The target was the SH2 domain of human growth factor receptor-bound protein 2: WFFGKIPRAKAEEMLSKQRHDGAFLIRESESAPGDFSLSVKFGNDVQHFKVLRDGAGKYFLWVVKFNSLNELVDYHRSTSVSRNQQIFLRDIE

The starting antibody Fv, with heavy (HC) and light (LC) chains each numbered sequentially, was: VH: QVQLQESGAGLVKPSETLSLTCGVAGGSISDYYWSWIRQPPGKGLEWIGEINVYAKNLYNPSLKSRVTISVDTSKSQFSLKLSSVTAADTAVYYCARHGDEDPNSVYFAYWGQGTLVTVSS VL: DIQMTQSPSILSASVGDRVTITCRASQSLNLLSAWYQQKPGKAPTLVIYDNNKLHSGVPSRFSGTESGTEFTLTISSLQPDDFATYYCQQASISTTTFGQGTKLEIK

All structures and outcomes described here were computed rather than measured, and may not reflect real binding.

The HC N57→E mutant had a higher predicted affinity than the starting design and became the reference for further mutations. Both asparagine and glutamate at this CDR-H2 position only grazed target N84, so the contacts did not explain the gain.

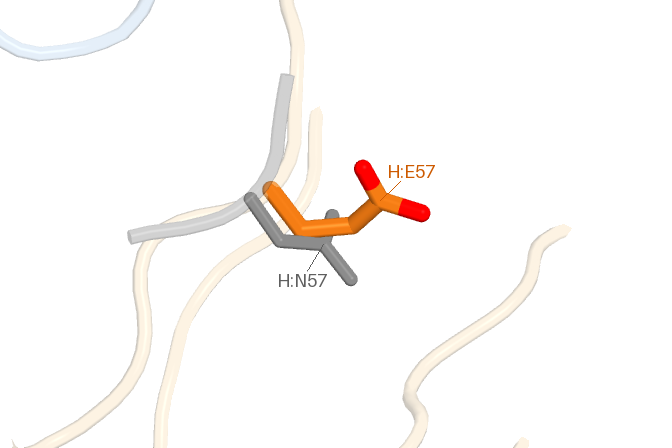
HC N57→E, with the old side chain gray and the new one orange; target residues, otherwise blue, are too distant to be drawn. Here and below, any dashes link polar atoms that lie close in one sampled model; the text follows the consensus of the predictions, so the two can differ.

Versus the reference, LC S92→T with LC T95→S was predicted to bind about equally well, and was not kept. Both CDR-L3 positions retained their hydrogen bonds to target R83, made through the backbone. LC T92 added packing on target V63, while HC contacts were both gained and lost.

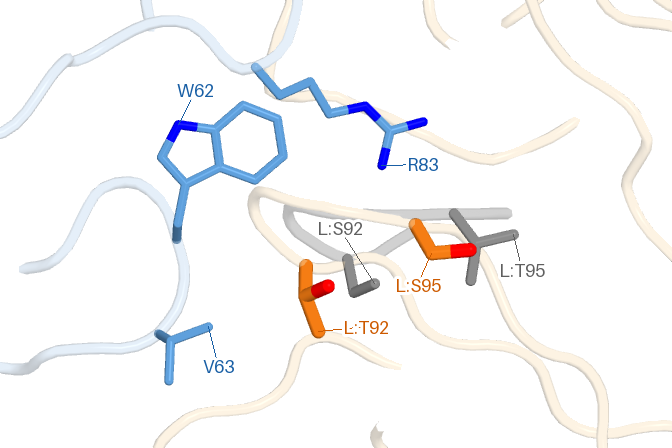
LC S92→T and T95→S beside target W62, V63 and R83.

The LC I93→F mutant looked like a large step backward in the model. Isoleucine had rested against target W62 and R83. The larger ring may have been hard to accommodate in this background, but no reliable pose emerged to test that idea.

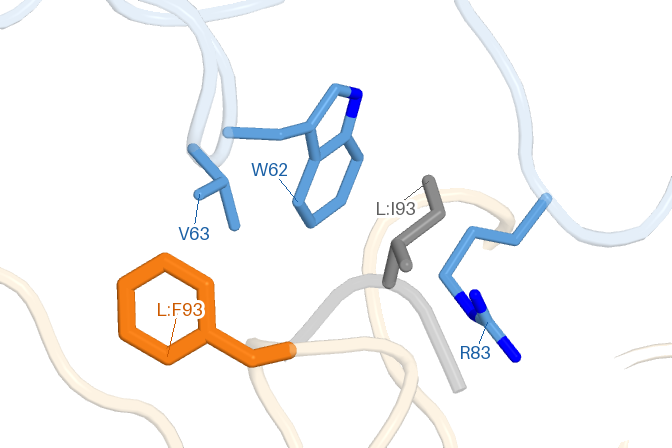
LC I93→F beside target W62, V63 and R83.

After HC Y54→K, LC I93→F and LC T96→Y, predicted binding was far worse than that of the reference. HC Y54 had packed against target D45, and LC T96 had hydrogen-bonded to target R83. The new pose was uncertain, and the phenylalanine alone might have accounted for the loss.

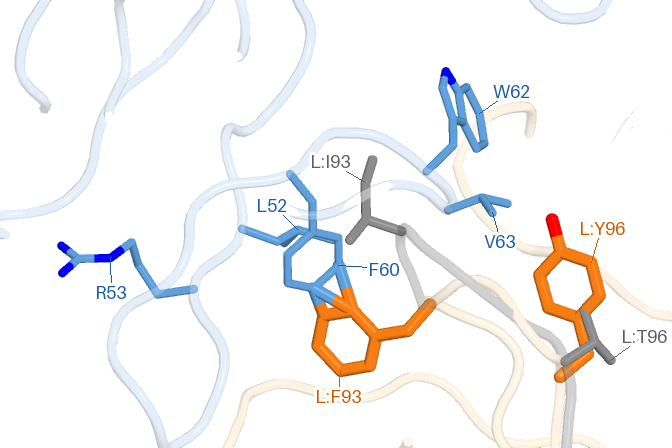
LC I93→F and T96→Y near target F60, W62 and V63, with the old binder laid onto the new pose.

The HC E101→Y mutant was expected to bind far more weakly than the reference. This CDR-H3 glutamate had formed a salt bridge with target R8, which neutral tyrosine could not replace. That may have contributed, although the model gave no dependable new contacts.

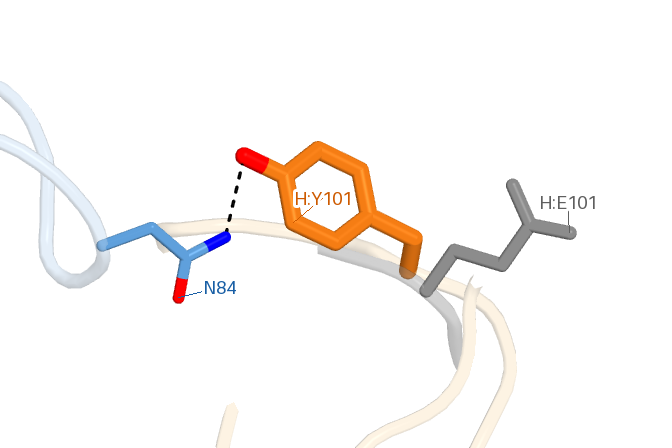
HC E101→Y near target N84, with the old binder superposed on the new pose.

Computationally, the mutant carrying HC E101→Y, LC N30→L and LC I93→F bound far less favorably than the reference. It joined two individually harmful mutations to one in CDR-L1, where LC N30 had brushed target F60, W62 and K65. Leucine brought no rescue, and the binder could not be placed with confidence.

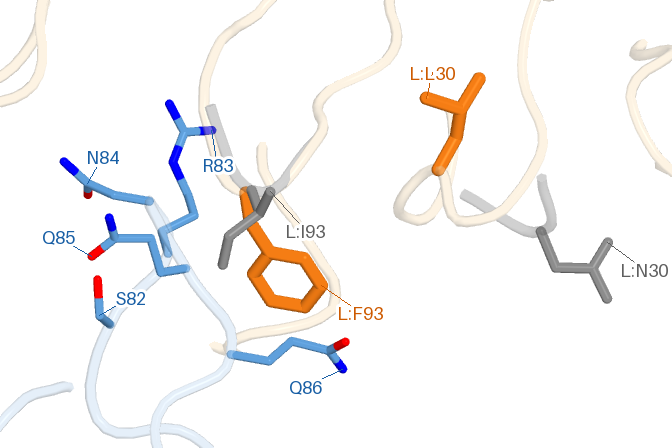
LC I93→F and N30→L near target S82, R83 and N84, with the old binder laid onto the new pose.

With HC Y33→P, LC I93→F and LC T96→Y, predicted affinity was far below that of the reference. Besides altering two neighbors of target R83, the mutant removed a CDR-H1 ring that had lain against target N84. Without a settled pose, the three effects could not be separated.

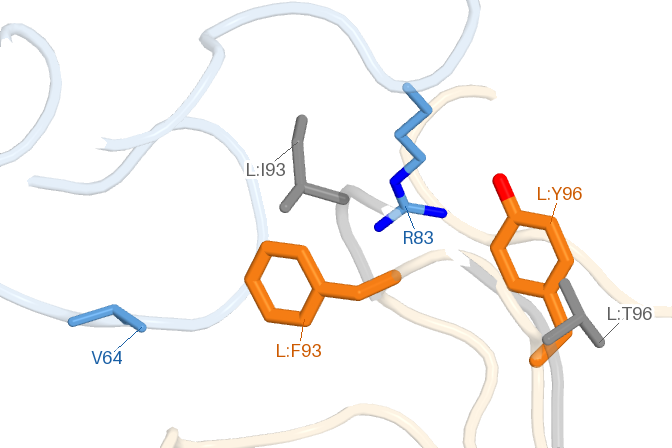
LC I93→F and T96→Y near target V64 and R83, with the old binder overlaid on the new pose.

Versus the reference, LC N30→R was predicted to bind far worse. The asparagine's marginal contacts offered little explanation, and the mutant's pose was unreliable. One possibility was that a long cationic side chain was unwelcome near target K65.

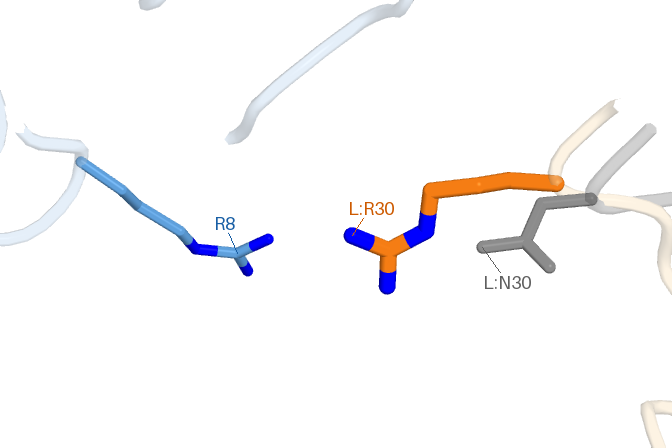
LC N30→R near target R8, with the old binder superposed on the new pose.

The mutant combining HC P103→H and LC L32→V looked like a large improvement in the model and became the reference. Like proline, HC H103 packed against target Q47 and F49, but it also made a backbone-to-backbone hydrogen bond with target H48. Proline has no amide hydrogen and restricts the main chain, so its removal plausibly let CDR-H3 pair with this target strand.

The shorter LC V32 gave up packing on target L52 for glancing contacts. Elsewhere, HC Y33 gained a hydrogen bond to target N84, HC V106 met target W62, and LC E66 formed a salt bridge with target K65. Neither mutation was tested alone, so the credit belonged to the pair.

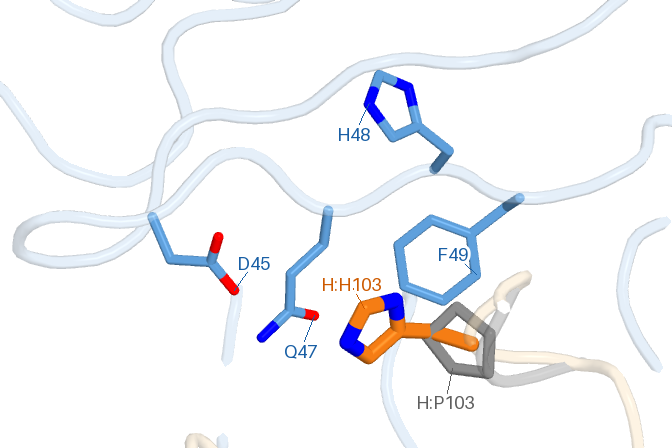
HC P103→H beside target D45, Q47, H48 and F49.

After HC Y33→P, HC H103→L and LC I93→F, computed binding was far worse than that of the reference. HC L103 preserved the histidine's contacts, and LC F93 lay against target W62, S82 and R83. HC P33, however, made no stable contact, and target N84 lost hydrogen bonds from HC Y33, E50 and K56 while gaining one from HC N52. Disruption around that target residue was a plausible cause, though no mutation was isolated.

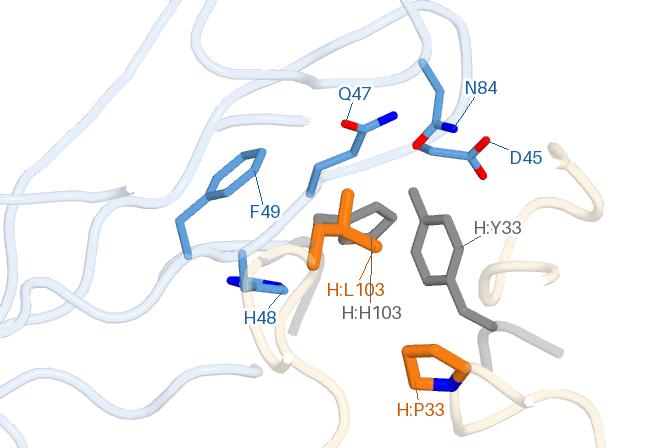
HC H103→L and Y33→P with target Q47, H48, F49 and N84.

The LC D50→Y mutant was expected to bind on par with the reference, which stayed unchanged. This CDR-L2 position exchanged a salt bridge with target K50 for packing on target K50 and L52. HC D102 took up a salt bridge with the lysine, perhaps compensating. The bridges from HC E101 to target R8 and LC E66 to target K65 also lapsed, suggesting that neither was indispensable.

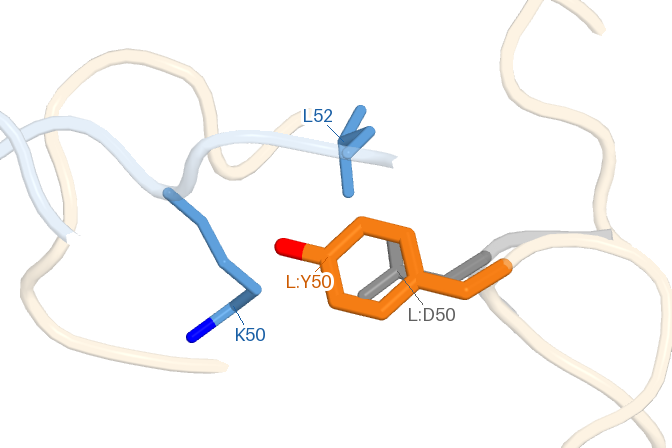
LC D50→Y beside target K50 and L52.

Computationally, the mutant carrying HC L58→Y, N104→M and Y107→E bound far less favorably than the reference. HC L58 had packed against target R83, while HC Y107 had only skimmed target K50. HC N104 had nestled among target F49, K50 and W62, hydrogen-bonding to the backbone of target K50 and L61. Methionine lacks the amide for such bonds, making it a suspect, but no trustworthy pose was obtained.

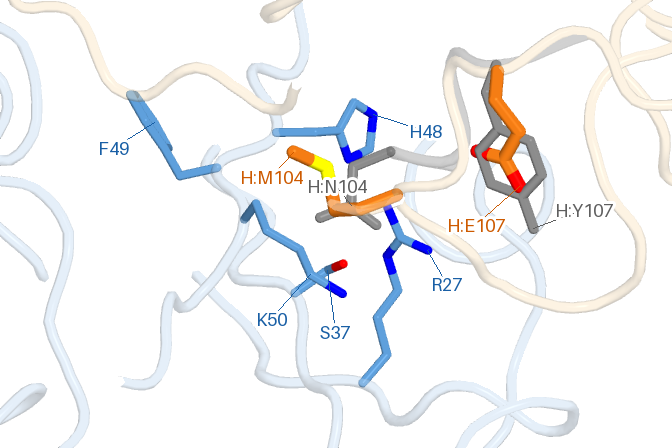
HC N104→M and Y107→E near target H48, F49 and K50, with the old binder laid onto the new pose.

The predicted affinity of HC S105→A was lower than that of the reference. Serine had scarcely reached target K50, whereas alanine packed against it. Although LC N30 and V32 also gained contacts, HC V106 left target W62 and LC E66 lost its salt bridge. The hydroxyl may have helped to shape CDR-H3.

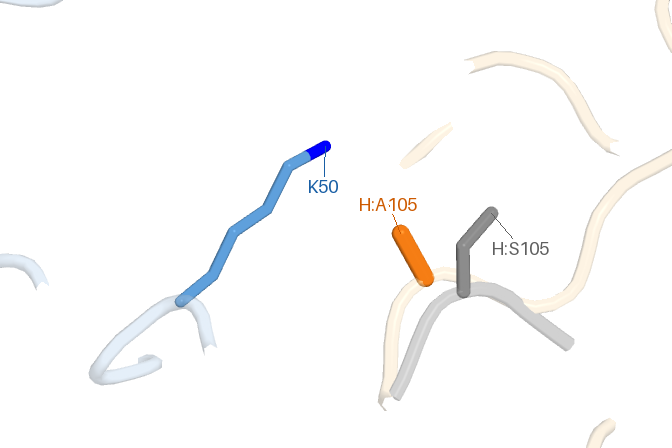
HC S105→A beside target K50.

Versus the reference, the combination of HC K56→T, HC N104→W and LC N30→Q was predicted to bind far worse. The HC K56 backbone had hydrogen-bonded to target N84 and Q85, and LC N30 to target K65. A bulky indole seemed unlikely to reproduce the polar fit of HC N104, but the pose was doubtful and the blame could not be assigned.

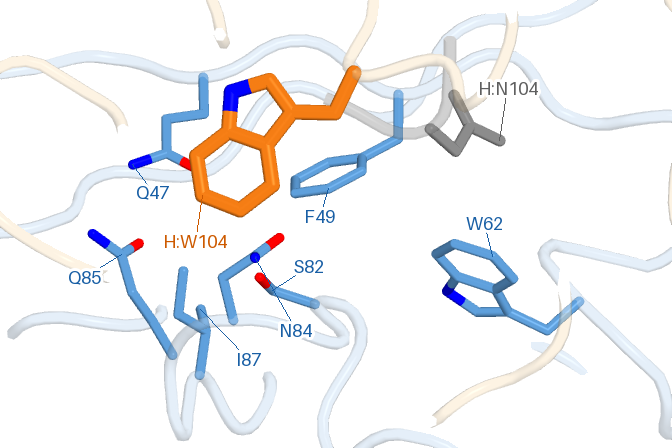
HC N104→W near target Q47, F49, W62 and N84.

The mutant pairing HC E101→Y with LC I93→F looked like a step backward in the model. LC F93 kept the packing on target W62 and R83, while HC Y101 lay against target R8 and H48 in place of a salt bridge. Bridges from HC D102 to target R8 and HC D100 to target K50 also disappeared, so the broader loss of charge pairing may have outweighed the new packing.

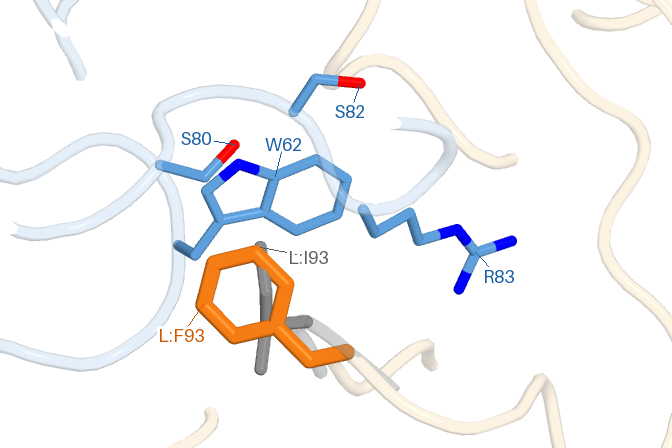
LC I93→F beside target W62, S80, S82 and R83.

After HC H103→G, predicted binding was on par with that of the reference, and histidine was retained. Glycine lost the packing on target Q47 and F49 but kept the backbone bond to target H48. This suggested that the main chain mattered more than the side chain here, although new contacts from HC Y54 to target V46 and Q47 may have compensated.

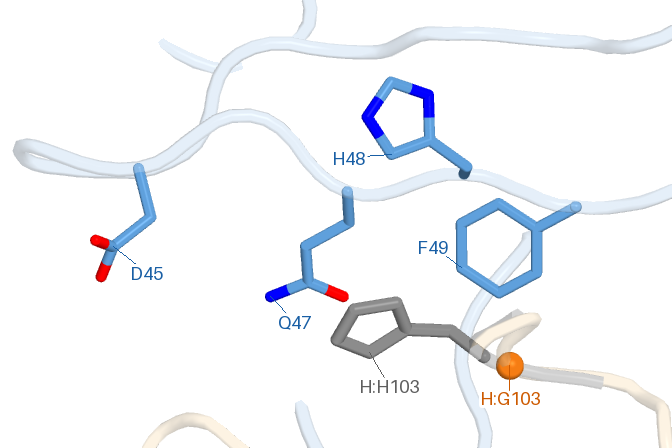
HC H103→G beside target D45, Q47, H48 and F49.

The mutant with HC N104→E, LC V32→I and LC D50→W was expected to bind far more weakly than the reference. It replaced an amide bonded to the target backbone with a carboxylate that cannot donate hydrogen bonds, enlarged a residue on the fringe of target L52, and removed an acidic partner of target K50. Any of these could have contributed, and no credible pose distinguished them.

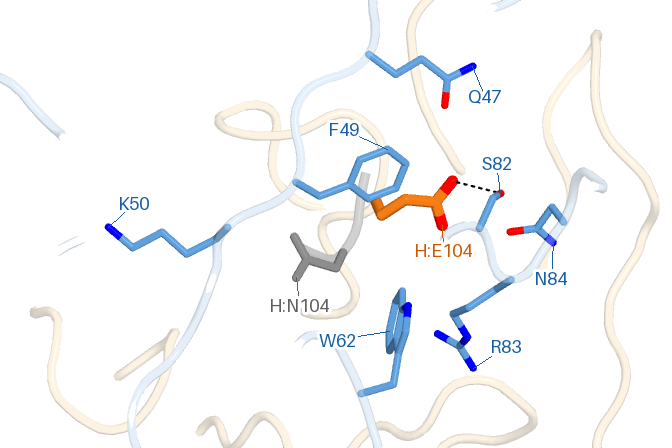
HC N104→E near target F49, K50, W62 and R83.

Computationally, the mutant carrying HC Y54→K, LC I93→F and LC T95→S bound more favorably than the reference and replaced it. HC K54 still packed against target D45, now with a complementary charge, and added a backbone hydrogen bond to target Q47. LC F93 contacted target S82 as well as W62 and R83, and LC S95 kept the backbone bond to target R83. No single mutation could be credited. Because every earlier mutant containing LC F93 had fared poorly, its effect probably depended on the surrounding sequence.

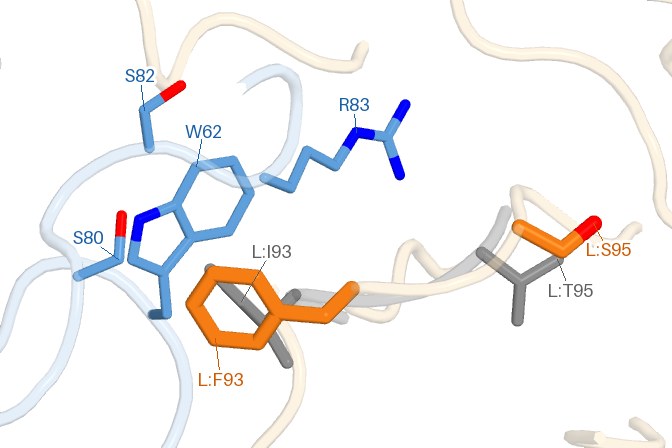
LC I93→F and T95→S beside target W62, S80, S82 and R83.

The best design overall carried HC Y54→K, N57→E and P103→H with LC L32→V, I93→F and T95→S. It had a confidently modelled interface and was predicted to bind far better than the starting design. Its sequence was: VH: QVQLQESGAGLVKPSETLSLTCGVAGGSISDYYWSWIRQPPGKGLEWIGEINVKAKELYNPSLKSRVTISVDTSKSQFSLKLSSVTAADTAVYYCARHGDEDHNSVYFAYWGQGTLVTVSS VL: DIQMTQSPSILSASVGDRVTITCRASQSLNLVSAWYQQKPGKAPTLVIYDNNKLHSGVPSRFSGTESGTEFTLTISSLQPDDFATYYCQQASFSSTTFGQGTKLEIK

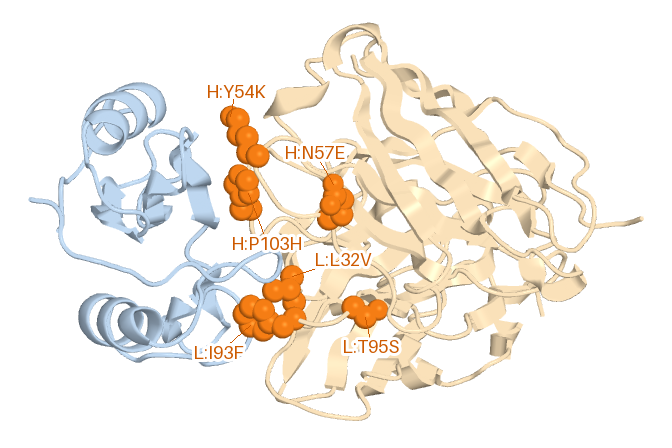
The final complex, with the target pale blue, the binder pale orange and the mutated side chains as orange spheres.

Against this target, the predictions favored a CDR-H3 that hydrogen-bonded to the target backbone. That meant a residue at HC 103 able to pair with target H48, whether histidine or glycine, followed by asparagine at HC 104 and serine rather than alanine at HC 105. Acids at HC 100 to 102 matched target R8 and K50, while LC 50 accepted aspartate or tyrosine. The target loop bearing R83 and N84 was held by the aromatic HC Y33, acidic HC E50, aliphatic HC L58 and small hydroxyl-bearing LC T96, together with backbone bonds from CDR-H2 and CDR-L3. Hydrophobic residues at HC 106 and LC 93 covered target W62, though phenylalanine at LC 93 was favored only in combination.

The predictions disfavored tyrosine at HC 101 and arginine at LC 30. Proline at HC 33, tyrosine at LC 96 and replacements of HC N104 also appeared best avoided, with less certainty because each was tried only alongside other mutations.